Side-chain changes in a minibinder against a four-helix bundle copper-binding protein

The target, a four-helix bundle copper-binding protein from Chloroflexota: MSQQSSDESMLSNQMADCIQDCLNSHAVCLDTAMSLLQKGHTYADPVRILLDCSELCATNAHFLIRNSPVYGSVLQACAQVCTHCAEVCDEIGENDCANACRASATSCEQMAKLIP

The starting binder, 74 residues long: DELDEEMIELIKRIKSLSKELGEKYQELMKRKKEGDSDEEDEEKNRILLEEIEEIAKEEEKVRRRLSELLQELQ

Predicted starting complex, target first:
Amino acid sequence: MSQQSSDESMLSNQMADCIQDCLNSHAVCLDTAMSLLQKGHTYADPVRILLDCSELCATNAHFLIRNSPVYGSVLQACAQVCTHCAEVCDEIGENDCANACRASATSCEQMAKLIP
Amino acid sequence: DELDEEMIELIKRIKSLSKELGEKYQELMKRKKEGDSDEEDEEKNRILLEEIEEIAKEEEKVRRRLSELLQELQ
């Protein structure tokens, strides 16, 4: 079995994981934003970050699903935004959202290592 | 309040549209992988692409409105 065949299998598996993690973060960020809005406007800045992260996670997942020839650039941006969003979630005590965003950031980073 | 309620409804709409869009992309990639052999398959793919375009346009409209409302909170 060639090294390229093994690397292709690892990339495919990591892509599936990244898609799932990013779709989950997309949903959790939106749910968290709605919950914070119900608590009042003191959370407006975190809500903006959550919506930005959700949009990028959905975009990243869609690029991966389509196997876009330029998904590498979105992976890098998504990893950075998810890392920042996780820090914001930690600061406001949204632990589930923080964990989702960290999983997505890790998945994007791991996938970026596999791109030739 | 009324601003919060509108933003929450817009966020719910975005969640639904983004999920639907992802499902349509998955369907398109599955169809291209399995079939691309006749005119009927090509017409179904074209219709699917039109649906994808419509969903993406609606989501962009909703996100633009939400961005406007978020600026009112500042």

The site was a mostly helical face of the target. Its hydrophobic L30, M34, L37 and L51 met binder M7, I8, I11, L66 and L70, while its D31 and E55 formed salt bridges with binder K15 and R63. Further along, target H26, H62, I65 and R66 met the later turns of the binder's first helix. All structures and binding outcomes here were computed, and none was measured.

Trial 1. The mutation I47→K altered a position in the binder's second helix that had no steady target contact. In summary, it was predicted to be a neutral change, and was not kept. The lysine found no partner either, which probably explains the indifference, although binder L70 lost contact with target L51.

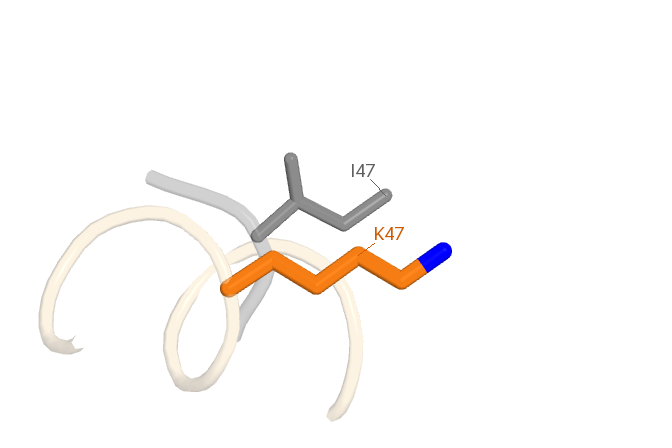
I47→K, with the old side chain in gray and the new in orange; target residues, blue in these close-ups, are too distant to be drawn. These views use one predicted model apiece and draw its polar contacts as dashes; only those that persist from model to model count as bonds in the text.

Trial 2. R63→W replaced an arginine that lay against target E55 and formed a salt bridge with it. Following this mutation, the modelled complex was less stable, so arginine stayed. Tryptophan touched target L51 and E55, but the added nonpolar contact apparently could not repay the lost charge pairing.

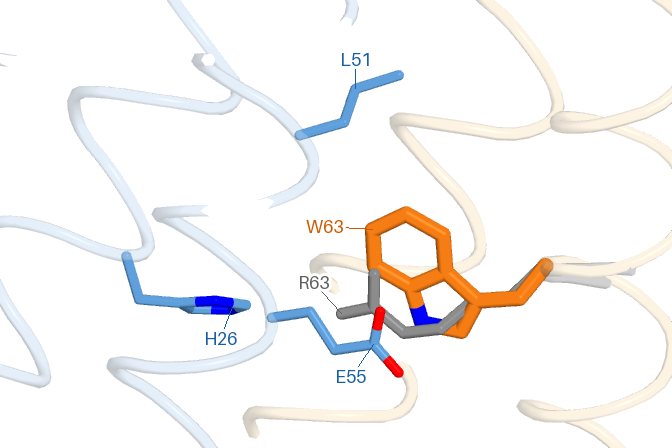
R63→W beside target H26, L51 and E55.

Trial 3. Q26→E/L73→F changed a glutamine resting on target I65 and a leucine resting on target A44. For this variant, the predicted affinity improved, and it became the parent sequence. E26 still touched I65, whereas F73 reached target L37, H41 and A44 and made a backbone hydrogen bond with H41. The larger ring plausibly filled that corner better, but the pairing left each mutation's share unknown.

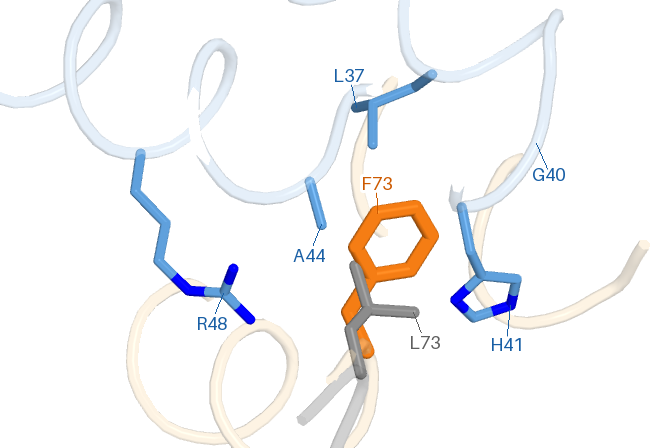
L73→F among target L37, G40, H41, A44 and R48.

Trial 4. L21→F enlarged a leucine that contacted target H62. The target was predicted to be bound far worse than by the parent sequence, and the variant was dropped. F21 still met H62, but binder S18 lost its hydrogen bond to that histidine, and binder Y25 lost both its H62 contact and its hydrogen bond to target R66. The rigid ring may have crowded its neighbours out of position.

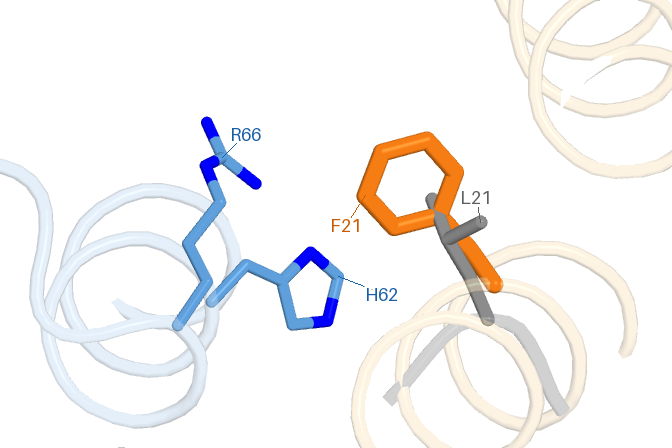
L21→F near target H62 and R66.

Trial 5. Y25→Q/L66→M replaced the tyrosine that touched target H62 and hydrogen-bonded to R66, along with a leucine on target L51. Against the parent sequence, this variant bound more weakly in the prediction and was set aside. Both new residues kept the same partners, while binder F73 lost its backbone hydrogen bond to target H41. These contacts did not reveal which mutation was responsible.

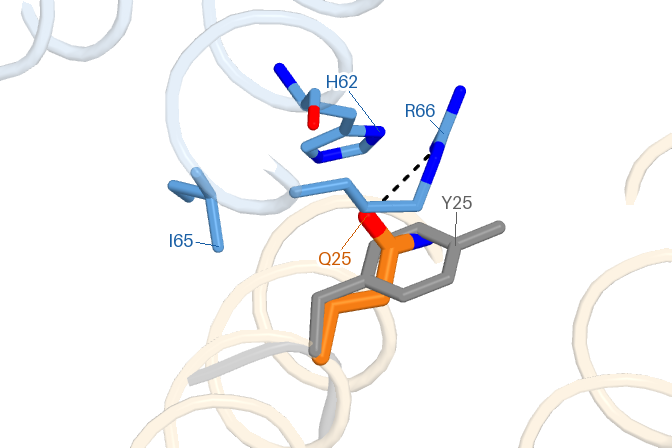
Y25→Q near target H62, I65 and R66.

Trial 6. F73→E put a negative charge in place of the ring that covered target L37, H41 and A44. The predicted result was a large setback, and phenylalanine was retained. Glutamate touched only H41 and lacked the backbone hydrogen bond. A carboxylate, which prefers water, was probably a poor cover for the nonpolar L37 and A44.

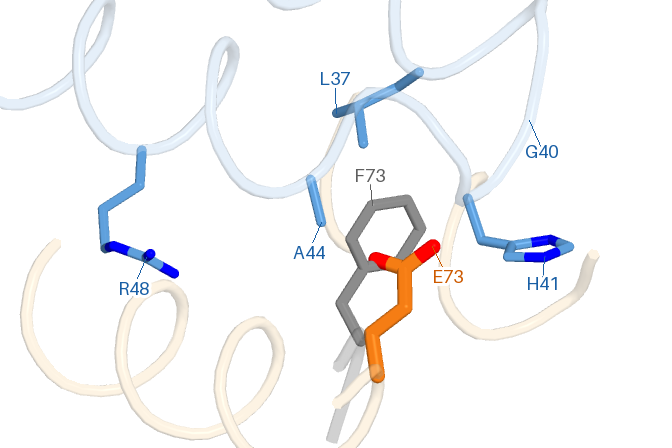
F73→E among target L37, G40, H41, A44 and R48.

Trial 7. F73→N exchanged the same ring, with the same three partners, for a small neutral amide. The computed complex was much less stable, and the parent sequence stood. Asparagine only grazed target H41. Since charged and uncharged replacements both fared badly, the loss of hydrophobic bulk was the likely common cause.

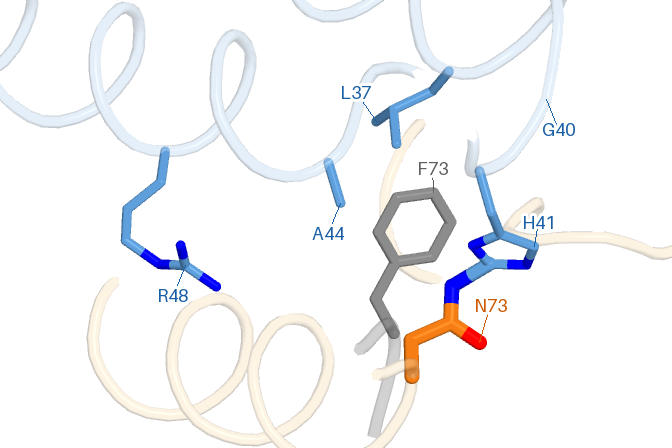
F73→N among target L37, G40, H41, A44 and R48.

Trial 8. I14→S changed a first-helix isoleucine that only brushed target L30. Predicted affinity declined sharply, and the mutation was rejected. The variant could not be placed reliably on the target, so its contacts offered no explanation. Isoleucine may have supported the binder's own helix packing or sheltered the interface, neither of which a small polar serine would do well.

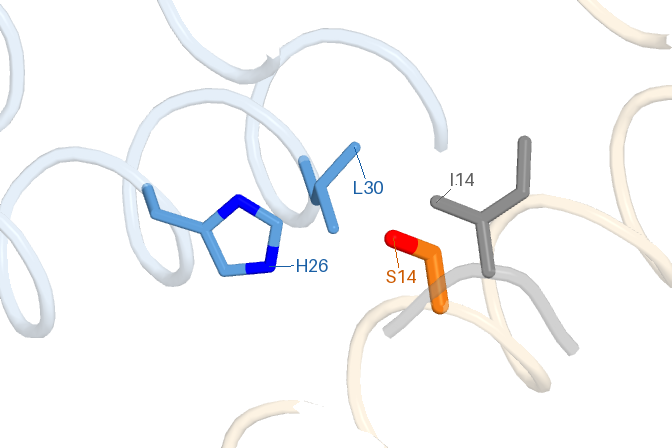
I14→S near target H26 and L30.

Trial 9. S18→G removed the side chain of a serine that lay against target H26 and made a backbone hydrogen bond with H62. The target was predicted to be bound far better than before, and this variant became the parent sequence. Glycine itself made only faint contact with target L23 and H26, but its neighbours rearranged. Binder I14 settled onto target L30, K15 moved from A27 toward D31, L21 gained L23, and Y25 left H62 and R66 to lie on I19 and I65. Glycine usually costs helix stability, yet here the freed space probably let the helix seat more closely.

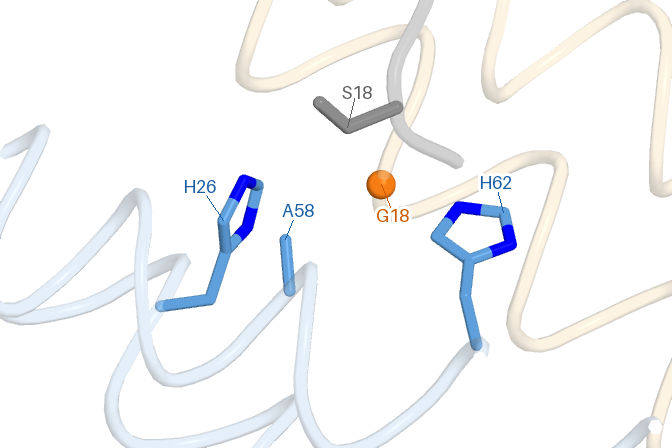
S18→G near target H26, A58 and H62.

Trial 10. L21→M/L70→I changed one leucine touching target L23, H62 and I65, and another touching target L51. The variant and the parent sequence were predicted to bind about equally, so both leucines stayed. M21 lost L23, I70 added target R48, and binder E53 and E59 gained hydrogen bonds to target H62 and H26, respectively. Similar hydrophobic residues seemed tolerable, though opposing effects could have cancelled.

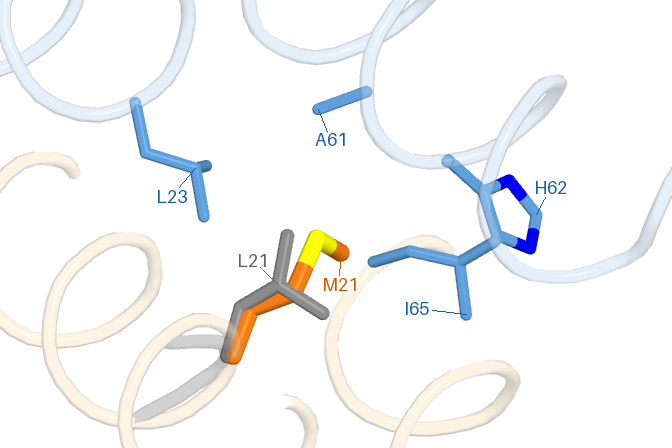
L21→M among target L23, A61, H62 and I65.

Trial 11. G22→Q added a side chain where the binder had just skimmed target L23. This was a neutral change in the prediction and was not carried forward. Glutamine lay against L23 and hydrogen-bonded to target Q20. Such a bond may gain little when both partners could otherwise bond to water.

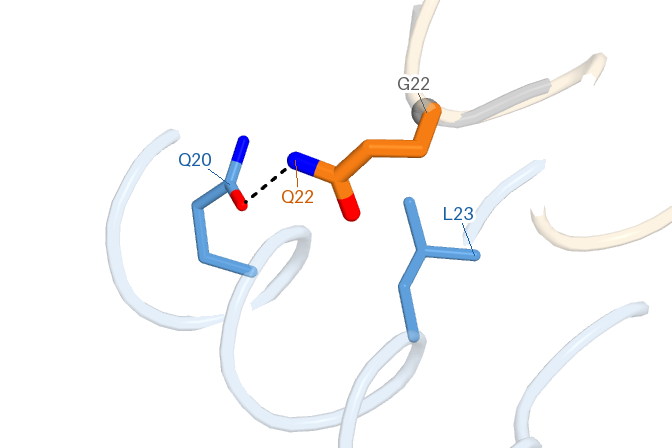
G22→Q beside target Q20 and L23.

Trial 12. Y25→F removed the hydroxyl from the ring now resting on target I19 and I65. The modelled complex was about equally stable, and tyrosine remained. Phenylalanine kept both contacts and added target A16, suggesting that the ring did the work in this arrangement and the hydroxyl was dispensable.

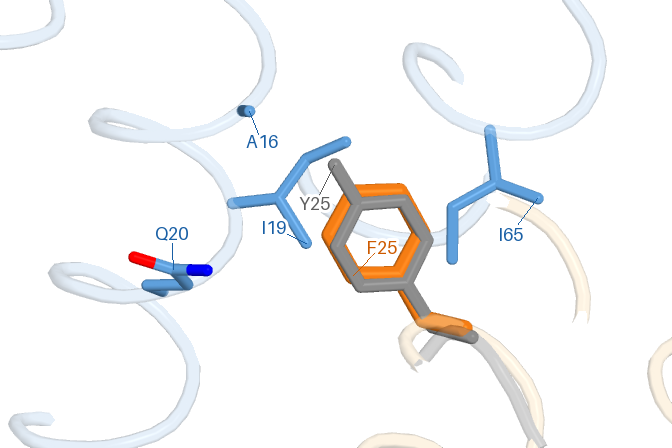
Y25→F among target A16, I19, Q20 and I65.

Trial 13. K15→R/Y25→F combined that ring mutation with replacement of the lysine that touched target L30 and formed a salt bridge with D31. Predicted affinity held steady, leaving the parent sequence unchanged. Arginine preserved both interactions and added target A27, while F25 again reached A16. Either long, positive side chain appeared to suit D31.

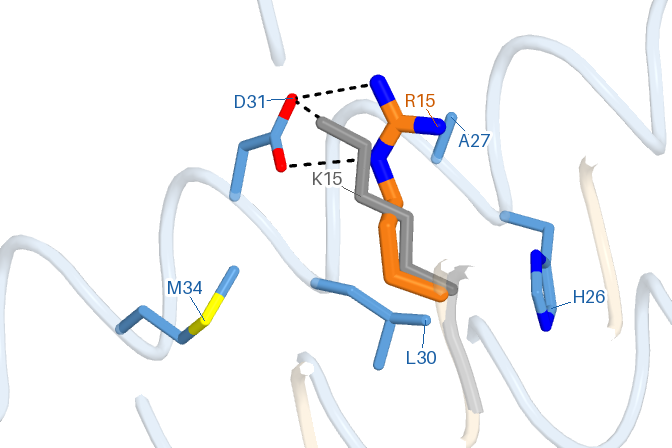
K15→R among target H26, A27, L30, D31 and M34.

Trial 14. L21→F/R63→T altered the leucine on target L23, H62 and I65, and the arginine that now touched target E55 and hydrogen-bonded to S54 and the L51 backbone. The target was predicted to be bound worse than by the parent sequence, and the pair was discarded. F21 kept all three partners, but the short threonine retained only the E55 contact, and binder I8 lost target M34 and Q38. Both the ring's bulk and the missing hydrogen bonds could have contributed.

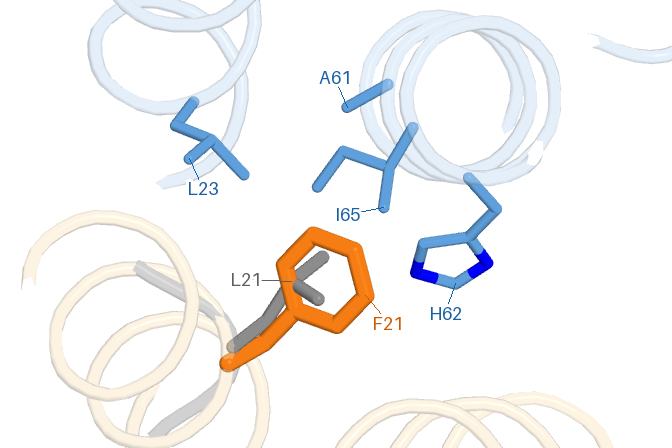
L21→F among target L23, A61, H62 and I65.

Trial 15. L66→V/Q74→V replaced a leucine on target L51 and the terminal glutamine, which lightly touched target H41 and A44. This variant was computed to bind more weakly than the parent sequence and was not adopted. V66 scarcely reached L51, V74 had no steady partner, and binder L21 lost target L23 and I65. Shortening position 66 was a plausible cause, but it was not tested alone.

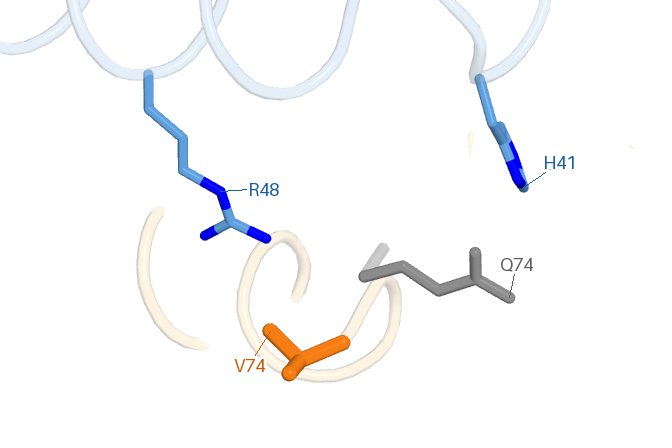
Q74→V near target H41 and R48.

Trial 16. Q74→N shortened that same glutamine, at the edge of target H41 and A44, by one carbon. The predicted change was neutral, and glutamine stayed. N74 made a backbone hydrogen bond with H41, and binder L70 and F73 made others with target R48. Bonds at a flexible, exposed chain end probably added little.

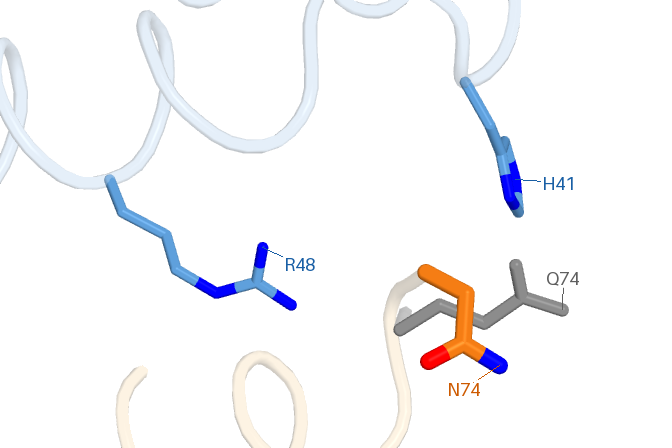
Q74→N near target H41 and R48.

The best design overall came from trial 9 and carried S18→G/Q26→E/L73→F. It had a confidently modelled interface and far better predicted binding than the start.

Its sequence was: DELDEEMIELIKRIKSLGKELGEKYEELMKRKKEGDSDEEDEEKNRILLEEIEEIAKEEEKVRRRLSELLQEFQ

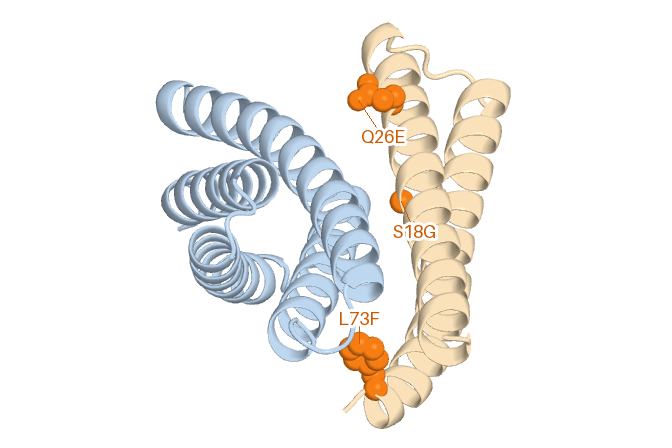
The whole final complex, with the target in pale blue, the binder in pale orange and the side chains that differ from the start as orange spheres.

For this target, the predictions favored hydrophobic binder residues at 7, 8, 11, 14, 66 and 70 over target L30, M34, L37 and L51, with phenylalanine at 73 covering L37, H41 and A44. They favored glycine at binder position 18, leucine or perhaps methionine at 21, and an aromatic ring at 25 against target I19 and I65. Lysine or arginine at 15 suited target D31, and arginine at 63 suited the region around S54 and E55. Binder E26 hydrogen-bonded to target Q20, though its own value remained untested.

The predictions argued against polar residues at binder position 73, serine at 14, phenylalanine at 21 and tryptophan at 63, and less certainly against replacing L66. Extra hydrogen bonds at the rim brought no clear predicted gain, whereas making room at position 18 brought a large one.